Design review of a nanobody against YgiN

The target was the quinol monooxygenase YgiN from Pseudomonadota. The site combined a helical surface, bearing both hydrophobic and charged side chains, with a neighbouring strand. All structures and outcomes described here were computed, and none was measured.

Target sequence: MFVVTVSIEVNAGQVDAFLPLMLQNARASLSSEPGCRQFDVYTNPERPEAVFLFEVYDSAAAFDAHLSSDHFKQFDRVTAEMIASKQVETFTEVQG

Starting nanobody: QVQLVESGGGLVQAGGSLRLSCAVSGRSFNSYAIGWFRQAPGKEREFVATINLILEKTLYADSVKGRFTISRDTAKNMVFLQMNSLKIEDTALYYCAVFSPSYSIGGVSPDDVYYWGQGTQVTVSS

The predicted pose of the binder on its target:
Amino acid sequence: MFVVTVSIEVNAGQVDAFLPLMLQNARASLSSEPGCRQFDVYTNPERPEAVFLFEVYDSAAAFDAHLSSDHFKQFDRVTAEMIASKQVETFTEVQG
Amino acid sequence: QVQLVESGGGLVQAGGSLRLSCAVSGRSFNSYAIGWFRQAPGKEREFVATINLILEKTLYADSVKGRFTISRDTAKNMVFLQMNSLKIEDTALYYCAVFSPSYSIGGVSPDDVYYWGQGTQVTVSS
Repeated sequence: MFVVTVSIEVNAGQVDAFLPLMLQNARASLSSEPGCRQFDVYTNPERPEAVFLFEVYDSAAAFDAHLSSDHFKQFDRVTAEMIASKQVETFTEVQG
Repeated sequence: QVQLVESGGGLVQAGGSLRLSCAVSGRSFNSYAIGWFRQAPGKEREFVATINLILEKTLYADSVKGRFTISRDTAKNMVFLQMNSLKIEDTALYYCAVFSPSYSIGGVSPDDVYYWGQGTQVTVSS
């Protein structure tokens, strides 16, 4: 398994517009990408502009397919100006 | 708001080398794909090279493979294009570009660019 975590800070006042778009991207990823196993979207009431993603893929190649998908490209293009910062981390499963 | 500042252009003889630099400011650096396009007089902008900063995968135009190398310095928020064995045909205005972390070979086009730099001129003389 290949895990991706994303910590997003959305611009002040734009979270309500951002979240539906993120949820649409999550649903499309789960329905259209055979290698996307999990795509969870989290918020934190104490930090209303913070959005956290927990994503699980079969492999790095499956994550490559996600980044190349039409639904991700559209999501990323539409939301680019709403994001104040974004930090992406990747993890490979320890076998055993 | 991402700002891009290119440097390192200049005049060089054919067979020579140049190193272009792109300083990226504003947003988290490692969340994008960053690359280079170039435009010769009277031509359309063409893709040169990109690095996906999430997966550190690189992609090159066929015309520059083996001669150009794209790299990054995360601590300085910089991306570099090392250009070796330069040809007269490499003469162009070189643009740094920030775009979707998508690195689909078929999808690398000017329409995928979120932010352009101002460009740095590279002139290769015989």

Numbering is sequential along each chain, not by an antibody scheme. Initially, CDR1 hydrogen-bonded to the backbone of target Lys86, CDR2 met target Phe63, Asp64 and Val88, and CDR3 lay along the helical surface from target Leu67 to Ala80. Each candidate was made by editing the template, the best nanobody so far.

1. S28N/S102G replaced serines in CDR1 and CDR3 that hydrogen-bonded to the target backbone at Lys86 and Leu67, respectively. The candidate was superior by the score and became the template. Both new residues only grazed the target, and binder Ser100 lost its bond to target Asp76, while the backbone of binder Asp112 gained one to target Arg77. These contacts did not readily explain the gain.

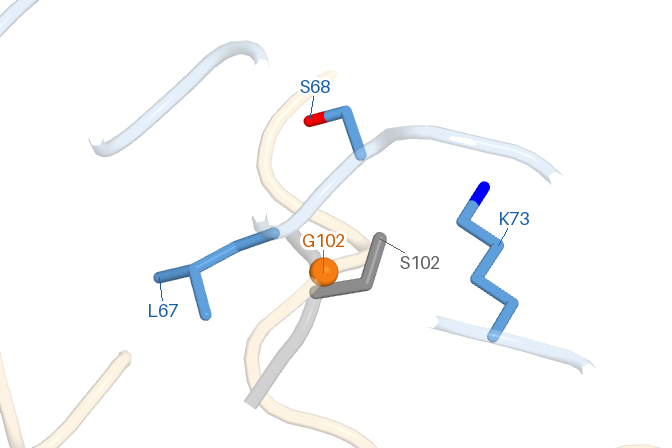
S102G beside target Leu67, Ser68 and Lys73, with the old side chain gray, the new residue orange and target residues blue. Dashes in these pictures mark polar contacts in a single prediction; some don't hold up in repeat predictions, and the text doesn't count them.

2. N30H/V113Y changed Asn30 in CDR1, which brushed target Lys86, Gln87 and Val88, and Val113 in CDR3, which brushed target Arg77. A large predicted loss followed. The nanobody could not be placed reliably, so contacts offered no explanation.

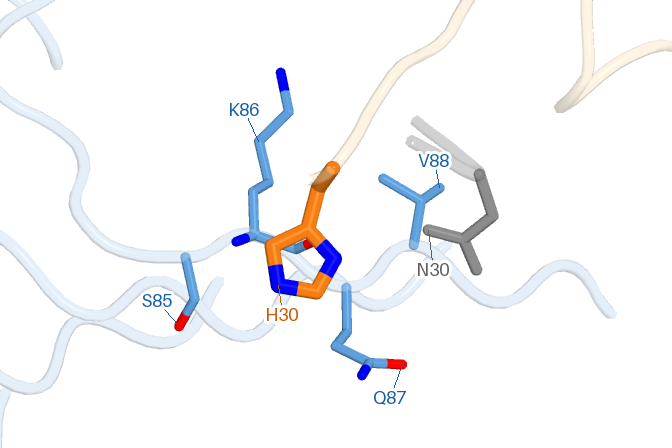
N30H, overlaid on the template's pose, with target Ser85, Lys86, Gln87 and Val88.

3. Y103R/S104L altered CDR3, where Tyr103 lightly touched target Lys73 and Ser104 had no stable contact. This candidate was far inferior by the score, and its position on the target was uncertain. Arginine near target Lys73 may have been repelled, though the leucine could equally have been responsible.

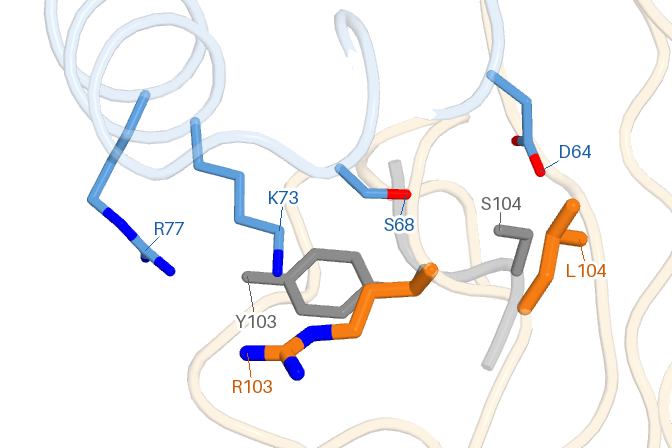
Y103R/S104L with target Asp64, Ser68, Lys73 and Arg77.

4. Y103L replaced that same tyrosine beside target Lys73. The score was essentially unchanged, and the template was kept. The Leu103 backbone hydrogen-bonded to target Ser68, and the aromatic ring appeared dispensable.

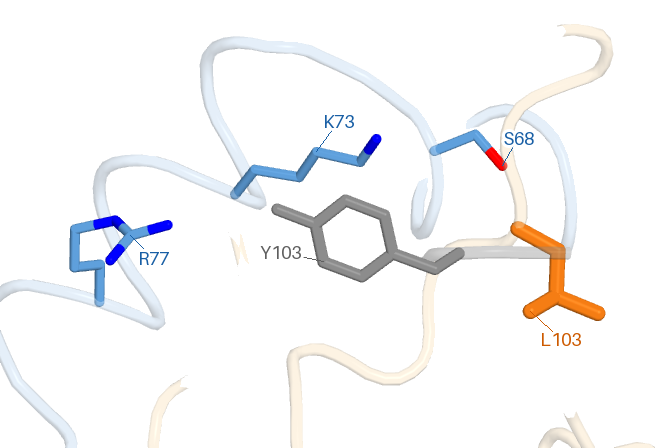
Y103L with target Ser68, Lys73 and Arg77.

5. Y32K/Y103L combined that edit with one at Tyr32 in CDR1, which had no consistent target partner. The pair gave a predicted gain and was carried forward. Lys32 formed a salt bridge with target Asp76 and Leu103 again bonded to target Ser68, although binder Asp112 lost its bond to target Arg77. Since Y103L alone had been neutral, the new charge pair was the likely source.

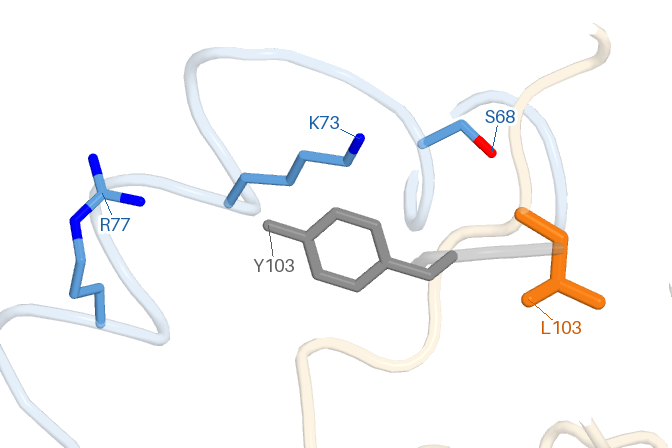
Y103L, one edit of the pair, near target Ser68, Lys73 and Arg77.

6. S31D/G102L changed Ser31 in CDR1, which rested against target Lys86, and Gly102, which skimmed target Leu67, Ser68 and Lys73. The predicted loss was large. Asp31 made a salt bridge with target Lys86 but sat near the like charge of target Asp76. Leu102 leaned on target Lys73, while binder Pro101 lost its packing against target Leu67. Repulsion, crowding or both may have outweighed the added contacts, which included bonds from binder Arg27 to the target backbone.

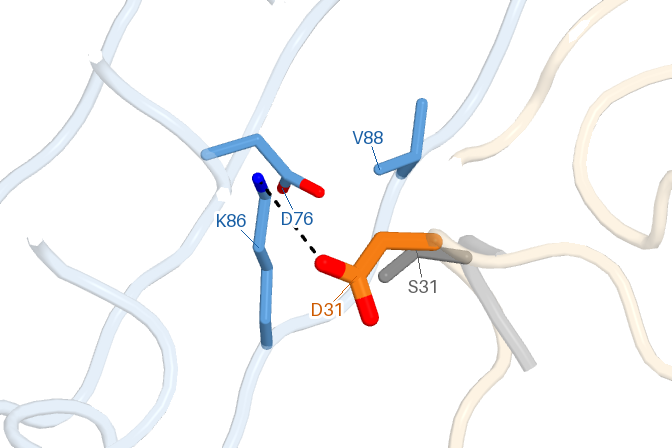
S31D with target Asp76, Lys86 and Val88.

7. S100Q/G102K lengthened the same glycine and CDR3's Ser100, which lay loosely against target Leu67, Phe72, Lys73 and Asp76. By the score it was much inferior. No dependable arrangement of the complex emerged; possibly this stretch ran too close to the target for long side chains.

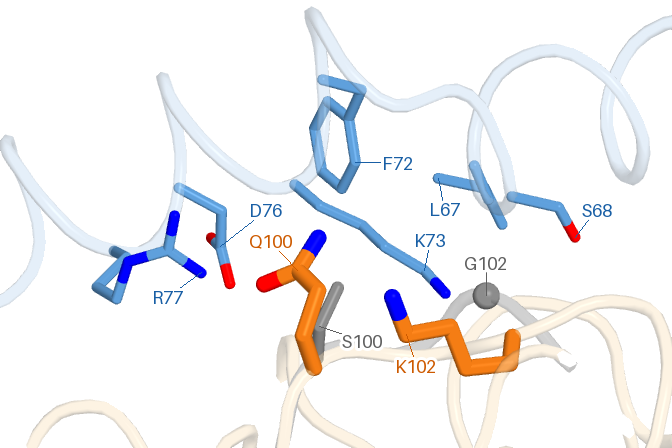
S100Q/G102K, overlaid on the template's pose, with target Leu67, Ser68, Phe72, Lys73, Asp76 and Arg77.

8. N30Y/S31W put aromatic rings at Asn30, by then without a steady contact, and Ser31, against target Lys86. The result was a predicted loss. Tyr30 found no partner, while Trp31 lay against target Lys86 and Val88. The added bulk may have suited CDR1 poorly, but the edits were not separated.

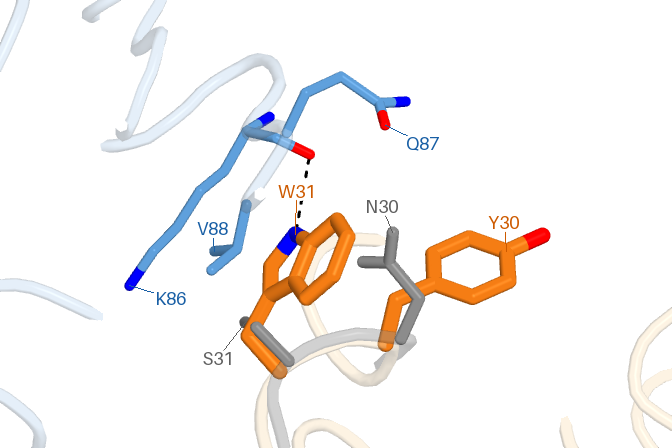
N30Y/S31W with target Lys86, Gln87 and Val88.

9. P110V replaced a CDR3 proline that made no lasting target contact. It scored level with the template and was not adopted. Val110 also stayed clear of the target, which probably explained the tolerance, though binder Asp112 gained a salt bridge with target Lys73.

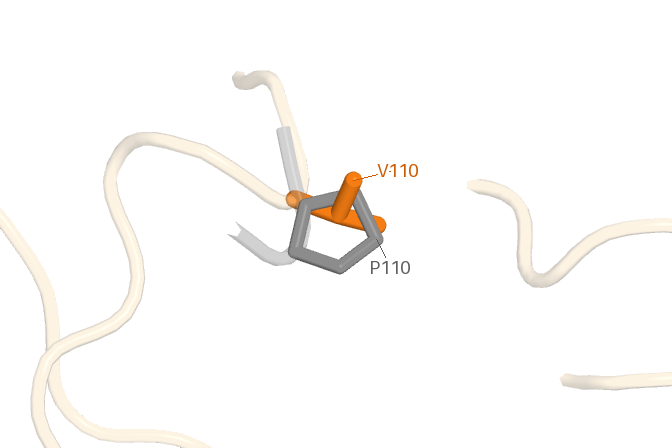
P110V, with no target residue close enough to draw.

10. S31Q changed only the serine resting on target Lys86. The candidate was inferior by the score. Gln31 kept that packing and added a hydrogen bond to the same residue's backbone, so contacts did not explain the loss. Together with the aspartate and tryptophan candidates, it suggested that position 31 preferred a small residue.

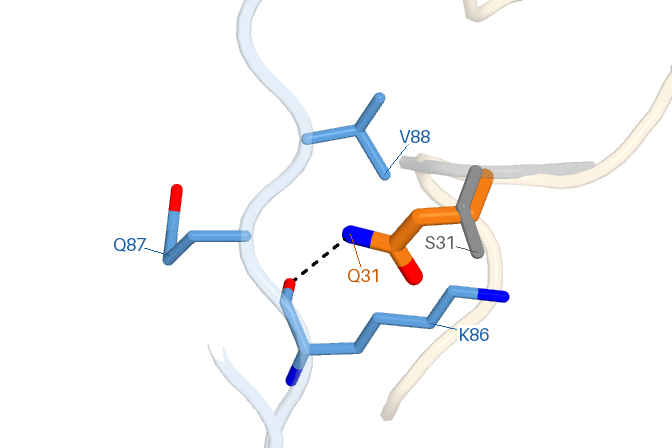
S31Q with target Lys86, Gln87 and Val88.

11. I105P edited a CDR3 isoleucine with no stable target partner. It brought a predicted gain and entered the template. Pro105 had no partner either, but the backbone bond from binder Asp112 to target Arg77 returned. Proline restricts backbone rotation and may have favored a useful loop shape.

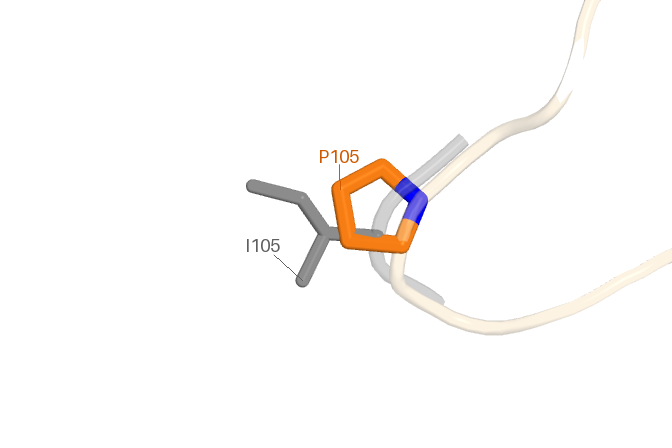
I105P, with no target residue within drawing range.

12. F99T shrank Phe99, near the start of CDR3 and without steady target contact. There was neither a predicted gain nor a loss, and the template stood. Thr99 was likewise disengaged, suggesting that the interface did not depend on the ring.

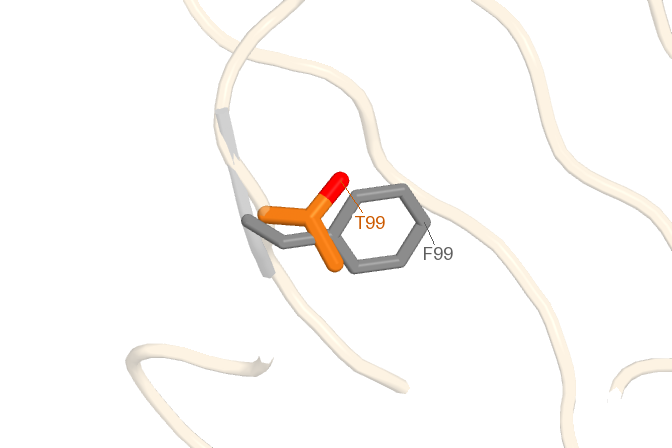
F99T, with no target residue near enough to show.

13. F29V/N52R changed Phe29 in CDR1, which had no regular target contact, and Asn52 in CDR2, which grazed target Leu67. The candidate roughly tied with the template and was set aside. Arg52 formed a salt bridge with target Asp64, binder Leu55 reached target Phe2, and binder Arg27 bonded to target Asn11. Lost packing may have offset these additions: binder Ile54 and Pro101 eased off target Leu67, and binder Lys57 off target Asp64.

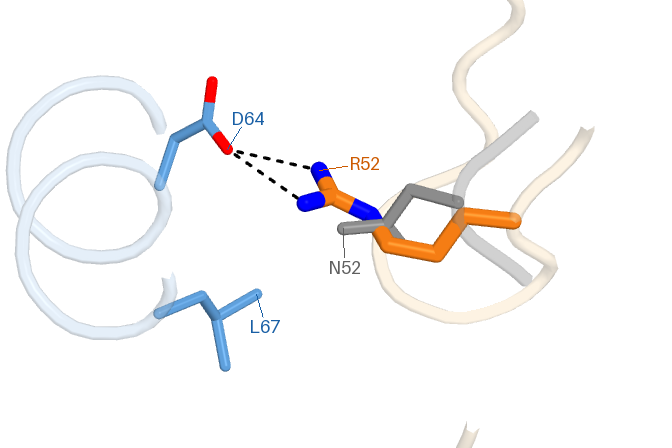
N52R with target Asp64 and Leu67.

14. I54V/Y114N trimmed Ile54 in CDR2, nestled against target Phe63, Leu67 and Val88, and Tyr114 in CDR3, which packed against and hydrogen-bonded to target Asp76 and Arg77. It produced a large predicted loss. Val54 retained target Phe63 and Val88, but Asn114 held nothing steadily, and the backbones of binder Asp111 and Asp112 lost their bonds to target Arg77. Losing the tyrosine looked more disruptive, though neither edit was tested alone.

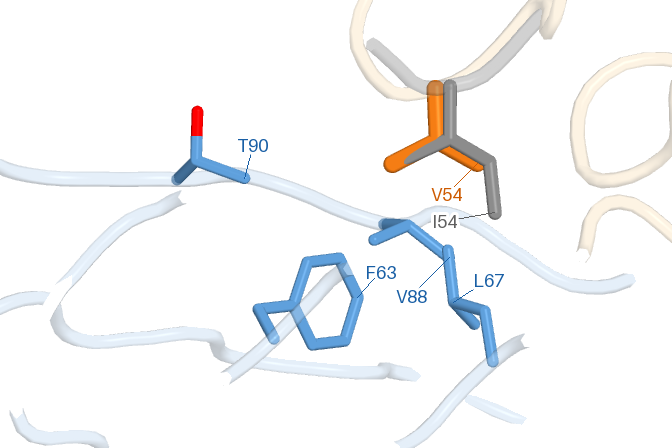
I54V with target Phe63, Leu67, Val88 and Thr90.

15. F29V/N52R/E56D/P110V joined three earlier edits with a shortening of Glu56 in CDR2. Only Asn52, beside target Leu67, had even a light steady contact. The combination was superior by the score and became the template. Arg52 again paired with target Asp64 and binder Leu55 met target Phe2, with the same packing losses as in candidate 13. The other edited residues stayed off the target, so any contribution was probably indirect, and no single edit could be credited.

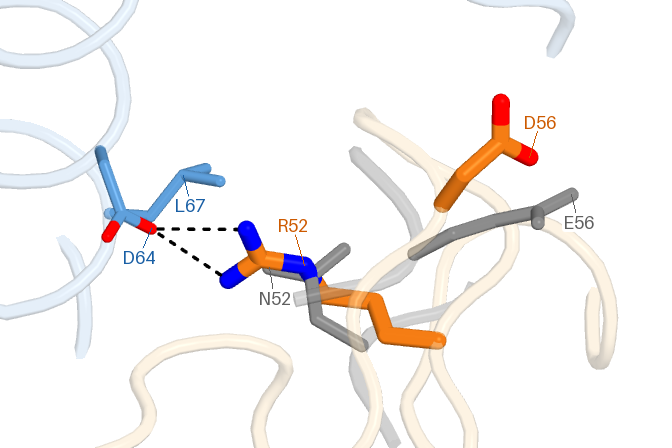
N52R and E56D with target Asp64 and Leu67.

16. R52F exchanged the arginine paired with target Asp64 for phenylalanine. The candidate was far inferior by the score and was dropped. Phe52 found no stable contact and binder Leu55 left target Phe2, although binder Ser104 bonded to target Lys73. Because asparagine had been tolerated here, a bulky nonpolar ring near an acid probably mattered alongside the missing salt bridge.

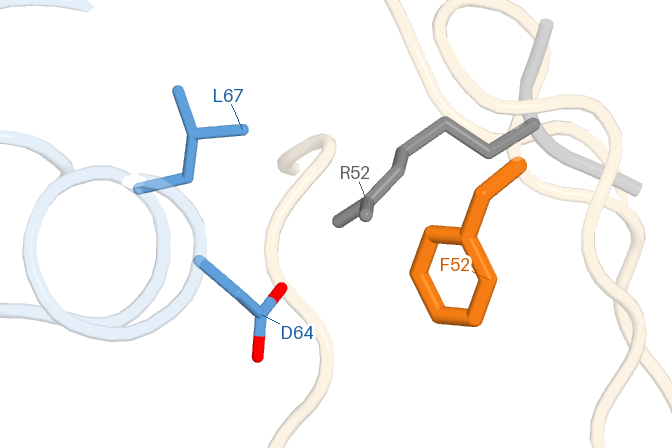
R52F with target Asp64 and Leu67.

Candidate 15 was the best overall, carrying S28N/F29V/Y32K/N52R/E56D/S102G/Y103L/I105P/P110V. It was far superior to the start by the score, with moderate confidence in its predicted interface.

Final nanobody: QVQLVESGGGLVQAGGSLRLSCAVSGRNVNSKAIGWFRQAPGKEREFVATIRLILDKTLYADSVKGRFTISRDTAKNMVFLQMNSLKIEDTALYYCAVFSPGLSPGGVSVDDVYYWGQGTQVTVSS

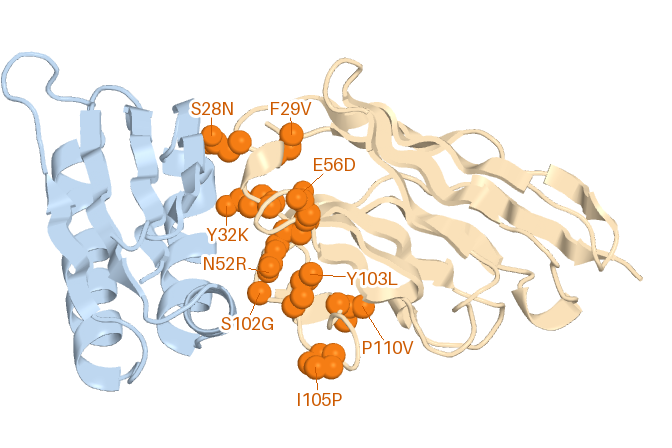
The final complex, with the target pale blue, the binder pale orange and side chains differing from the start as orange spheres.

The predictions favored positive side chains facing the target's acids: binder Lys32 at Asp76, and binder Arg52 and Lys57 at Asp64. Hydrophobic binder residues Ile54, Leu55 and Pro101 together covered target Phe2, Phe63, Phe72 and Val88, while binder Tyr114 offered both a ring and hydrogen bonding at target Asp76 and Arg77. Polar contacts completed the interface, from binder Arg27 and Asn28 to target Asn11 and the backbone around Lys86, and from CDR3 to target Ser68, Lys73, Arg77 and Glu81.

Within the binder, the predictions also favored a small residue at 31, probably glycine at 102, and proline at 105. They disfavored phenylalanine at 52 and, on evidence from paired edits only, rings at 30, long side chains at 100 and 102, and shrinking 54 and 114 together.